# Substitutions in a nanobody modelled against a Pseudomonas DUF7716 protein

The starting design is a 118-residue nanobody that sits against a Pseudomonas DUF7716 domain-containing protein using all three CDR loops and a few framework residues.

Target sequence: MKYNKTIKLADLIDFLKTQKKTLTYCVYGKGSSDKATLETDCVIDEYSEITDDDEEIFPENITQNNLEFWFTDELLEDVTFNVLKQKKSATNEEILKAIKHYNERDSFMDL

Starting nanobody: EVQLVESGGGLVQAGGSLRLSCAASRFTFRMRAMGWYRQAPGKQRVVVASIMPGGSTRYPDSVKGRFTISRDNAKNTVYLQMNSLKPEDTAVYYCAKKQNSYIPVDHWGQGTQVTVSS

Predicted complex (target, then binder):
């Protein structure tokens, strides 16, 4: 996994199911994550930084392409782990639904 | 500028409870790991609770089972519920912000005093 990479959300979830950790990242996309589907593109990039002047600076590609912050790697990893613990055979749709649920409600979804 | 403003400190008798709040502003709150630290006079500032963006929590043995950290991303607020308080919990409590759980604290609140009398 590399920064400044555009992938399908389905492919990101396939990666999350491996429970493999390679780097610290955030997921960004066009518009609201509420409308995202498995076929929606998302971009992997760095966390925003807070400068010495207390300004929040997002990665250049995110700003240039008017992308919005969607999810942290930590949120995605925790939700995916929780879903798979409930149902080993969970589908990508079930995992995406759980991600959206957690992002909205700050609590895990029961399957 | 990043702001972290603690509240809820005060004087309480041993065995009592307090709930601390930390209002956060001027950064993407949902992206950050948050924590509570405390510093007793003459001692180092030490972690007493941390919470990841994904909701996972961690506690040192000294407070495990007595303290609970939580967050409300809609209100940009992190809480510390402190139960079964002991005189040794007397300290200034600081809200802390991290980029994520793997990076050191990069911003601190001003602190709120907690005093536990015997």
């Amino acid at each position: 996994m590399k920064y400044n990479k555009t992938i399908k959300l389905a492919d990101l979830i396939d990666f999350l199911k491996t429970q493999k950790k390679t780097l610290t990242y955030c997921v960004y996309g066009k518009g609201s994550s509420d409308k995202a589907t498995l076929e929606t593109d998302c971009v992997i990039d760095e966390y925003s930084e807070i400068t010495d002047d207390d300004e929040e600076i997002f990665p250049e590609n995110i700003t240039q392409n008017n992308l919005e912050f969607w999810f942290t790697d930590e949120l995605l990893e925790d939700v995916t782990f929780n879903v798979l613990k409930q149902k080993k055979s969970a589908t990508n749709e079930e995992i995406l639904k759980a991600i959206k649920h957690y992002n909205e409600r700050d609590s895990f979804m029961d399957l | 500028e990043v702001q972290l403003v603690e509240s809820g400190g005060g004087l309480v008798q041993a065995g009592g409870s307090l709930r601390l709040s930390c209002a956060a502003s001027r950064f993407t709150f949902r992206m950050r790991a948050m924590g509570w630290y405390r510093q007793a006079p003459g001692k180092q500032r030490v972690v007493v609770a941390s919470i990841m963006p994904g909701g996972s929590t961690r506690y040192p043995d000294s407070v495990k089972g007595r303290f609970t950290i939580s967050r409300d991303n809609a209100k940009n607020t992190v809480y510390l519920q402190m139960n079964s308080l002991k005189p040794e919990d007397t300290a200034v409590y600081y809200c802390a912000k991290k980029q994520n759980s793997y990076i050191p604290v990069d911003h601190w609140g001003q602190g709120t005093q907690v005093t536990v009398s015997s």

Numbering is sequential along each chain and follows no antibody scheme. CDR1 lies against target Tyr47, Glu56 and Phe69, while CDR2 meets target Thr72 and the helical residues Glu74, Asp78 and Tyr102. CDR3 reaches target Tyr47, Asp54 and Glu74, so the site mixes aromatic rings with acidic side chains.

All structures and outcomes are computed, with a predicted interface, not an assay, deciding each comparison. Each candidate is built on and compared with the current lead, initially the starting design. Substituted positions are always the binder's.

## 1. Positions 52 and 100

This candidate has serine in place of Met52, which grazes target Glu74 and Asp78, and arginine in place of Asn100, which rests on target Tyr47. The pair likely makes the binder looser than the current lead. No reliable pose emerges, so contacts cannot show which substitution is responsible.

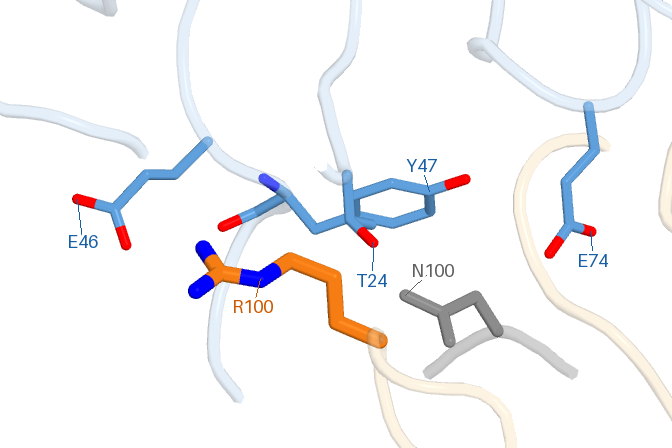
Arginine in place of Asn100, overlaid on the lead's pose, with the old side chain gray, the new one orange and target Thr24, Glu46, Tyr47 and Glu74 blue. In every panel, a dashed line is a polar contact in that particular model; the text counts only contacts that most of the models share.

## 2. Positions 52 and 54

CDR2 takes leucine in place of Met52, beside target Glu74 and Asp78, and asparagine in place of Gly54, whose backbone hydrogen-bonds to target Tyr102. The combination is predicted to be unfavorable for binding. Its placement is uncertain, perhaps because the turn needs glycine's backbone freedom.

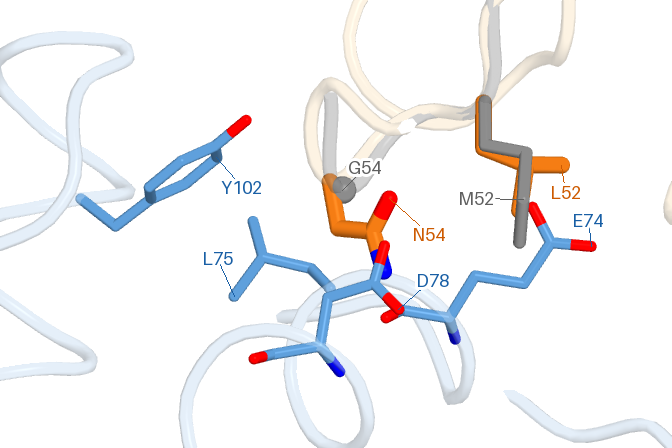
Leu52 and Asn54 overlaid on the lead's pose, near target Glu74, Asp78 and Tyr102.

## 3. Positions 32 and 56

Threonine stands in place of both Arg32, which hydrogen-bonds to target Ser48 and forms a salt bridge with target Glu56, and Ser56, which bonds to target Asp78. This form is predicted to perform worse than the current lead. It has no dependable pose; a short, neutral threonine probably cannot replace arginine's reach and charge.

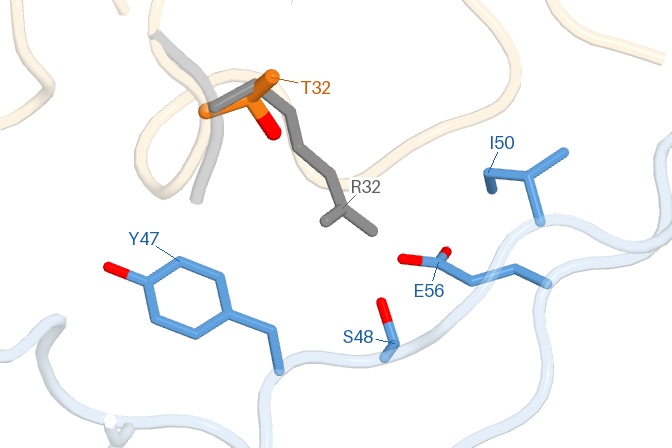
Threonine in place of Arg32, superimposed near target Ser48, Ile50 and Glu56.

## 4. Positions 30 and 99

Tyrosine comes in place of Arg30, which lies on target Phe69 and bonds to the backbone of target Trp70, and asparagine in place of Gln99, which touches target Tyr47. The binder likely becomes looser. The complex is poorly defined, possibly because tyrosine cannot reproduce arginine's bond to the backbone.

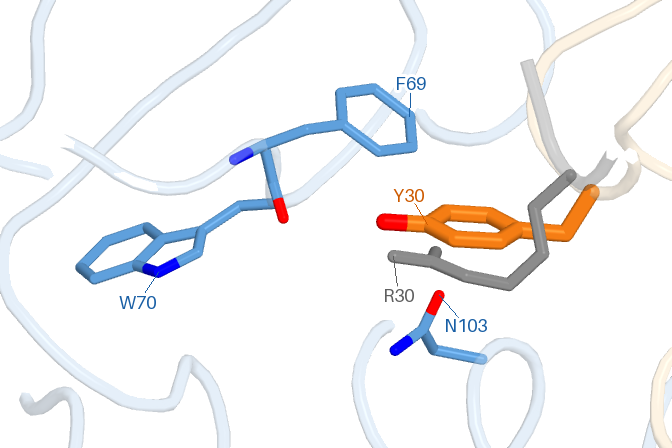
Tyrosine in place of Arg30, overlaid beside target Phe69, Trp70 and Asn103.

## 5. Positions 31 and 100

The substitutions are isoleucine in place of Met31, nestled among target Cys26, Tyr47, Ser48, Phe69 and Thr72, and tyrosine in place of Asn100, on target Tyr47. Together they are computed to be unfavorable for binding. New contacts are unresolved, but branched isoleucine may fit poorly where flexible methionine lies.

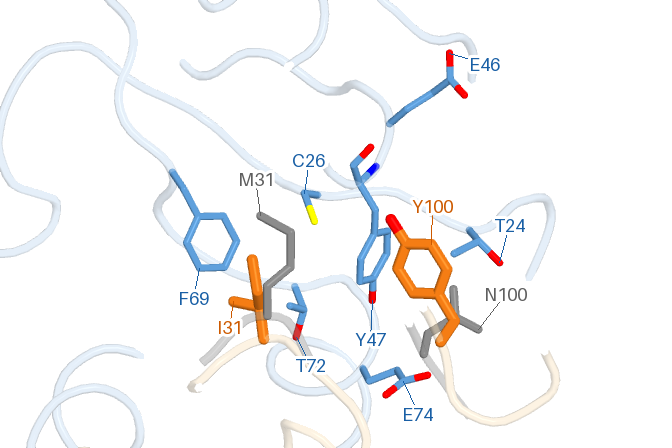
Ile31 and Tyr100 superimposed on the lead's pose, among target Cys26, Tyr47, Phe69 and Thr72.

## 6. Positions 27 and 101

This candidate carries tyrosine in place of Phe27, which brushes target Ile50 and Glu56, and threonine in place of Ser101, which bonds to target Glu74 through backbone and side chain. It is expected to perform worse than the current lead. Although both changes are conservative, no clear pose results; threonine's extra methyl might crowd the glutamate.

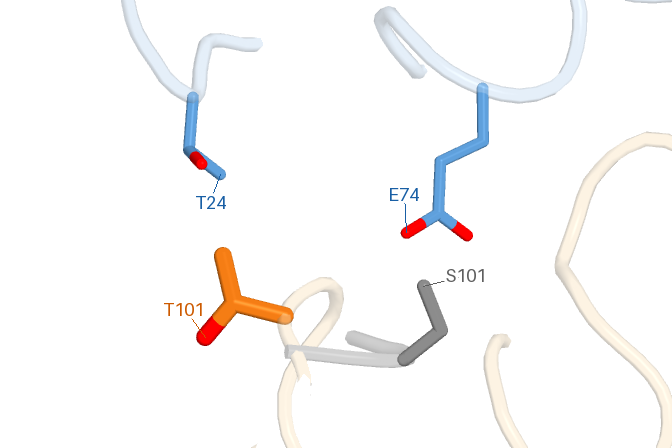
Threonine in place of Ser101, overlaid near target Thr24 and Glu74.

## 7. Positions 27 and 101

Here leucine is in place of Phe27, at the edge of target Ile50 and Glu56, and asparagine is in place of Ser101, a partner of target Glu74. These likely make the binder looser. Placement is again unreliable, and the longer amide may miss serine's hydrogen-bond geometry.

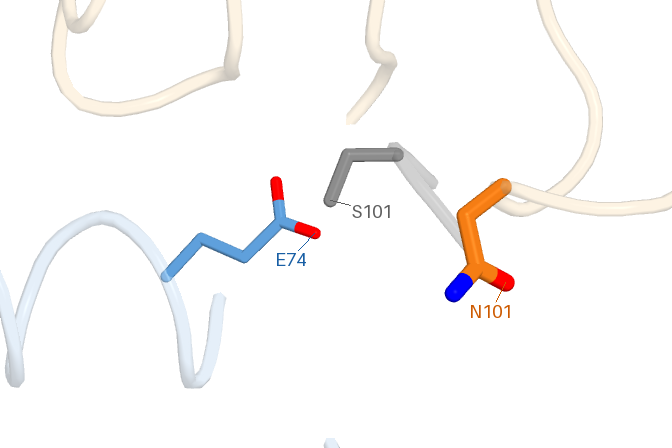
Asparagine in place of Ser101, superimposed beside target Glu74.

## 8. Positions 28 and 100

Tryptophan in place of Thr28, which bonds to target Glu56 and touches target Phe69, accompanies tyrosine in place of Asn100, on target Tyr47. The pair is modelled as unfavorable for binding. No trustworthy complex forms, plausibly because the bulky indole cannot occupy a small polar site.

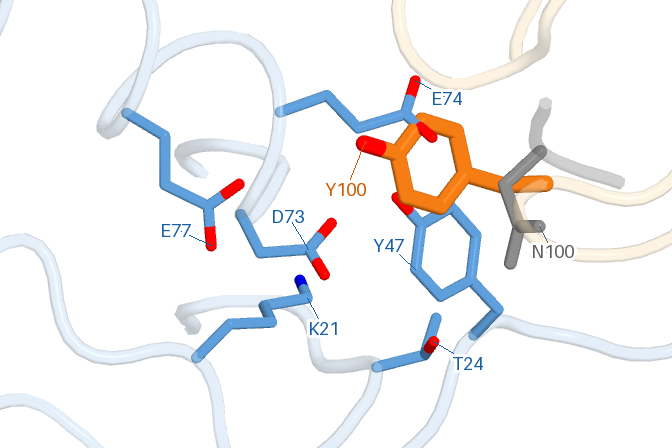
Tyrosine in place of Asn100, overlaid among target Thr24, Tyr47 and Glu74.

## 9. Positions 30 and 55

Isoleucine stands in place of Arg30, which contacts target Phe69 and Trp70, and methionine in place of Gly55, whose backbone bonds to target Tyr102. Predicted performance is worse than the current lead's. The pose is uncertain; either losing arginine's hydrogen-bond donors or straining the glycine turn could contribute.

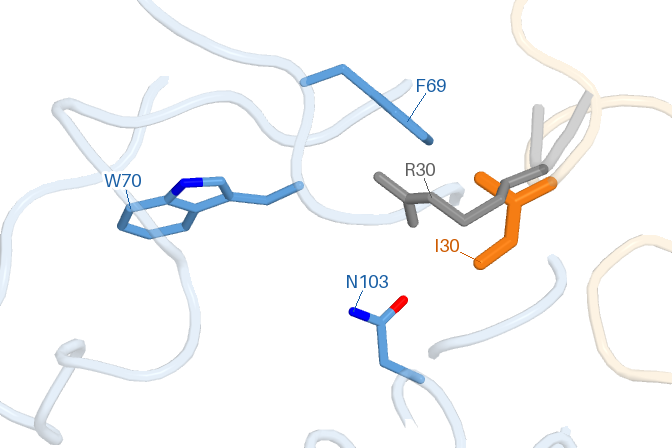
Isoleucine in place of Arg30, superimposed near target Phe69, Trp70 and Asn103.

## 10. Positions 28 and 54

Asparagine appears in place of both Thr28, which meets target Glu56 and Phe69, and Gly54, which bonds to target Tyr102. The result is likely a looser binder. Its contacts cannot be assigned, but asparagine may lack the compact shape these positions need.

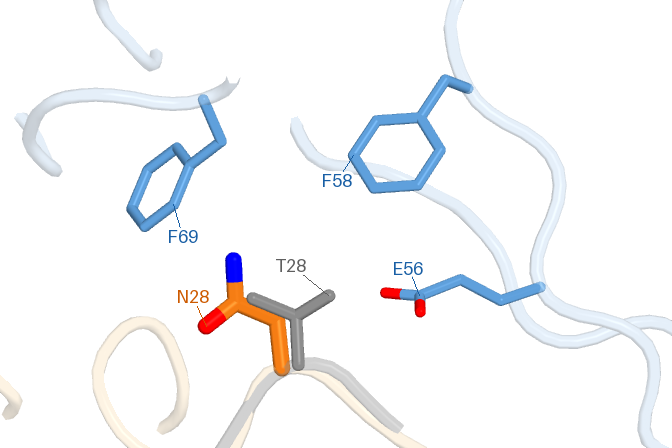
Asparagine in place of Thr28, overlaid beside target Glu56, Phe58 and Phe69.

## 11. Positions 30 and 56

This candidate has histidine in place of Arg30, against target Phe69 and Trp70, and arginine in place of Ser56, bonded to target Asp78. The combination is predicted to be unfavorable for binding. No convincing pose appears despite the possible charge pairing with the aspartate; histidine may be too short, or the new arginine too large.

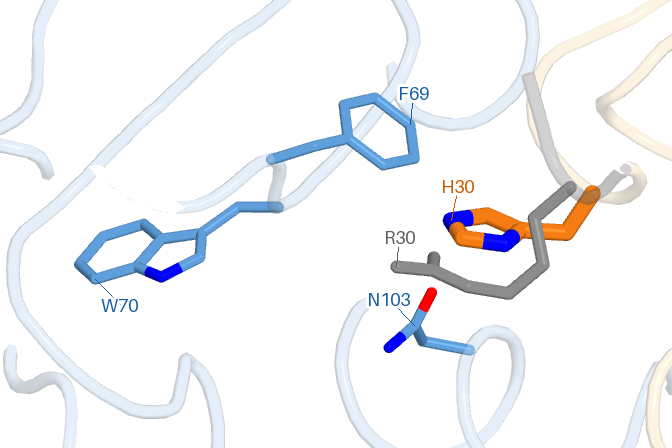
Histidine in place of Arg30, superimposed beside target Phe69, Trp70 and Asn103.

## 12. Positions 31 and 100

Histidine comes in place of Met31, between target Tyr47 and Phe69, and arginine in place of Asn100, also on target Tyr47. This form is computed to perform worse than the current lead. Its orientation is doubtful, and a rigid polar ring may suit methionine's largely nonpolar pocket poorly.

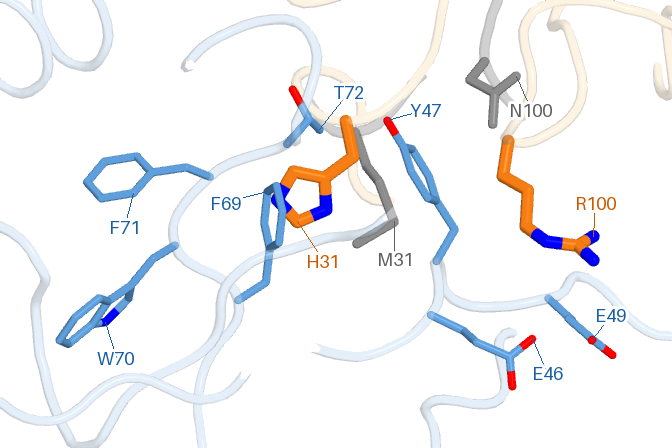
His31 and Arg100 overlaid on the lead's pose, near target Glu46, Tyr47, Phe69 and Thr72.

## 13. Positions 54 and 100

Tyrosine in place of Gly54, a backbone partner of target Tyr102, joins leucine in place of Asn100, which touches target Tyr47. They likely loosen binding. No firm pose is found, consistent with limited room at the CDR2 turn, although leucine may also contribute.

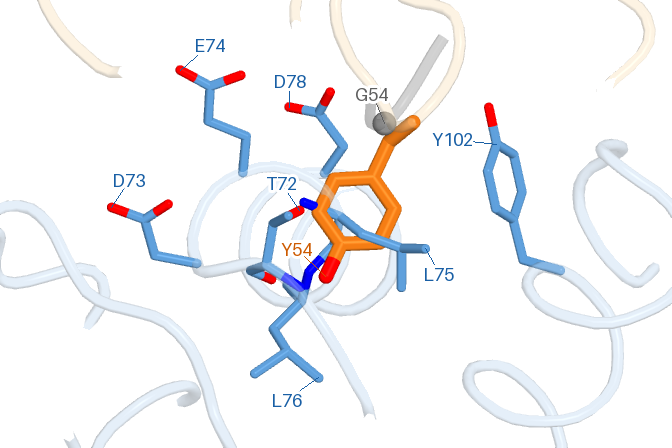
Tyrosine in place of Gly54, superimposed among target Leu75, Asp78 and Tyr102.

## 14. Positions 27 and 101

Lysine stands in place of Phe27, which skims target Ile50 and Glu56, and histidine in place of Ser101, bonded to target Glu74. The pair is expected to be unfavorable for binding. The complex is unresolved; histidine may be too bulky, or phenylalanine may help support CDR1.

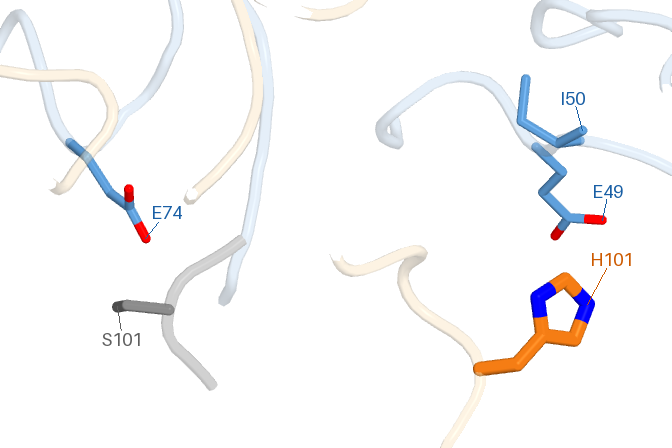
Histidine in place of Ser101, overlaid with target Glu49, Ile50 and Glu74.

## 15. Positions 52 and 53

CDR2 takes serine in place of both Met52, which lightly touches target Glu74 and Asp78, and Pro53, which rests on target Thr72 and Glu74. This form is predicted to perform far better than the current lead and replaces it, carrying both serines forward.

Ser52 hydrogen-bonds to target Asp78. Ser53 stays against target Thr72, hydrogen-bonds to it and to target Glu74, and also engages that glutamate through its backbone. Proline has neither a hydroxyl nor a backbone NH, so small donors plausibly suit this acidic patch better. Ser52 also appears in candidate 1, which points toward Ser53 or the pairing, but Arg100 confounds that comparison.

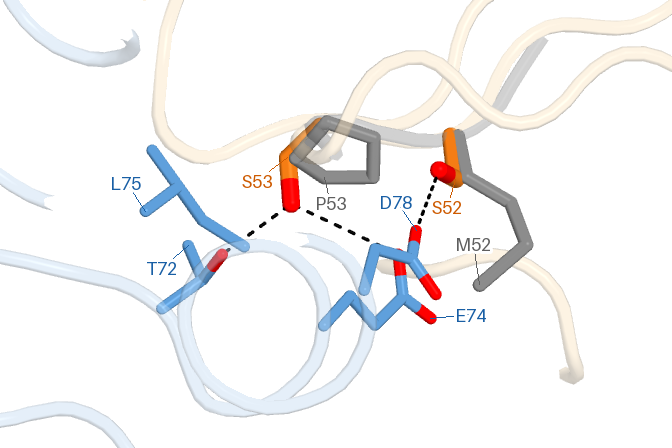
Serines in place of Met52 and Pro53, with target Thr72, Glu74, Leu75 and Asp78.

## 16. Positions 53 and 54

Histidine comes in place of Ser53, bonded to target Thr72 and Glu74, and isoleucine in place of Gly54, bonded to target Tyr102. These likely make the binder far looser than the current lead. No reliable pose remains, suggesting that two bulky residues overfill the space against the target's helices.

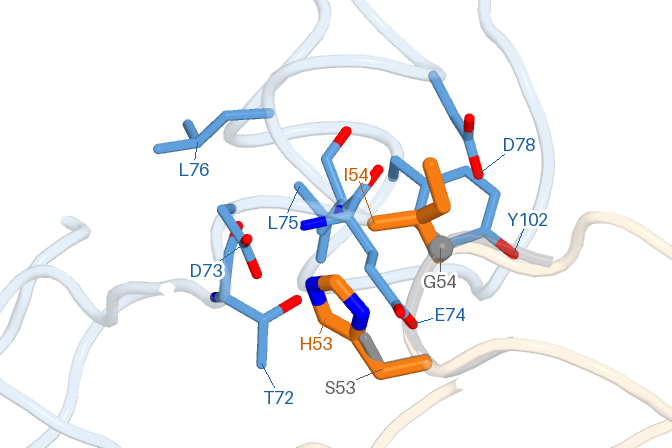
His53 and Ile54 overlaid on the lead's pose, near target Thr72, Glu74 and Tyr102.

## 17. Positions 54 and 100

The substitutions are aspartate in place of Gly54, which bonds to target Tyr102, and tyrosine in place of Asn100, on target Tyr47. They are predicted to be strongly unfavorable for binding. Placement is uncertain; aspartate could both distort the turn and repel target Glu74 and Asp78.

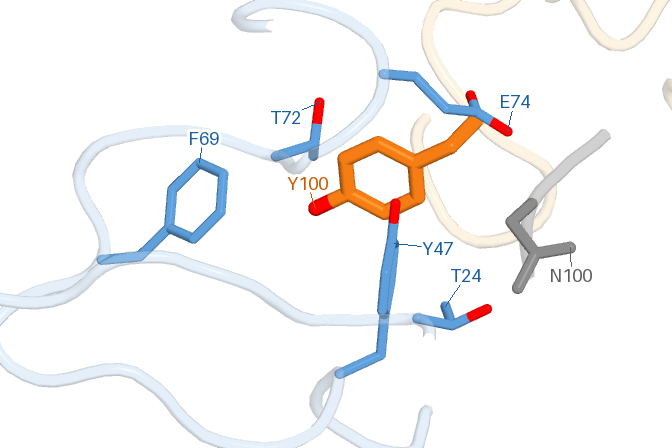
Tyrosine in place of Asn100, with target Thr24, Tyr47 and Glu74.

## 18. Positions 99 and 107

CDR3 takes tyrosine in place of Gln99, which lies on target Tyr47, and arginine in place of His107, which touches target Ile50 and bonds to target Asp54. This form is predicted to perform better than the current lead, and both substitutions are kept.

Tyr99 retains the contact with target Tyr47 and adds a hydrogen bond to target Glu49. Arg107 forms a salt bridge with target Asp54 and bonds to the backbone of target Thr51. These gains along the acidic strands seem to outweigh the loss of Ser52's bond to target Asp78, though neither substitution is tested alone.

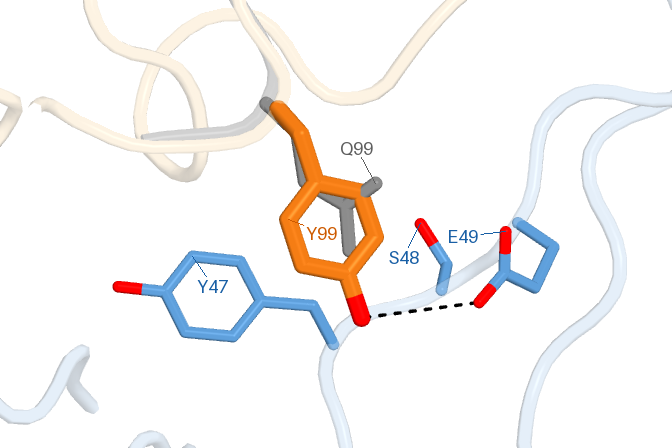
Tyrosine in place of Gln99, with target Tyr47, Ser48 and Glu49.

## Final design and target preferences

Candidate 18 is the best overall, carrying Ser52, Ser53, Tyr99 and Arg107. Its predicted binding is far better than the starting design's, with moderate confidence in the modelled interface.

Final nanobody: EVQLVESGGGLVQAGGSLRLSCAASRFTFRMRAMGWYRQAPGKQRVVVASISSGGSTRYPDSVKGRFTISRDNAKNTVYLQMNSLKPEDTAVYYCAKKYNSYIPVDRWGQGTQVTVSS

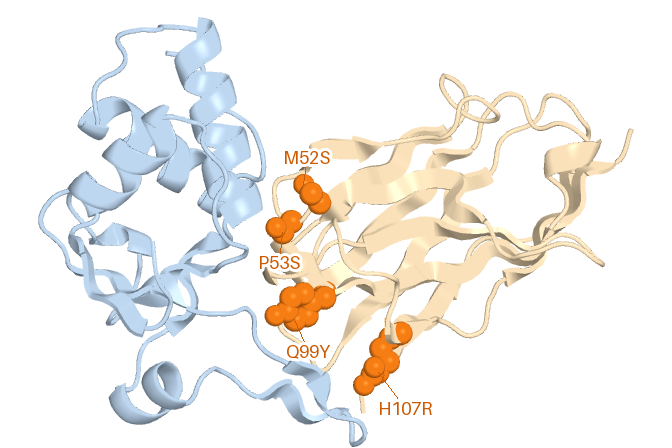
The final complex, with the target pale blue, the binder pale orange and side chains that differ from the start as orange spheres.

In CDR1, the predictions favor a compact Thr28 and a long, cationic Arg32 facing target Glu56, a flexible Met31 between target Tyr47 and Phe69, and Arg30 donating hydrogen bonds to the target backbone. In CDR2 they favor small residues throughout: serines at 52, 53 and 56 near target Thr72, Glu74 and Asp78, and glycines at 54 and 55 presenting backbone to target Tyr102. In CDR3 they favor an aromatic hydrogen-bond donor at 99, a small hydroxyl at 101 for target Glu74, and a positive charge at 107 for target Asp54.

The predictions disfavor candidates that add bulk or negative charge to the CDR2 turn, enlarge Ser101, or replace Asn100 or the CDR1 contact residues. Because every candidate changes two positions and the lower-ranked ones lack reliable poses, these preferences remain inferences. Overall, the modelled target favors small donors where the binder lies close to its helices, and longer donors or cations where side chains must reach its acidic strands.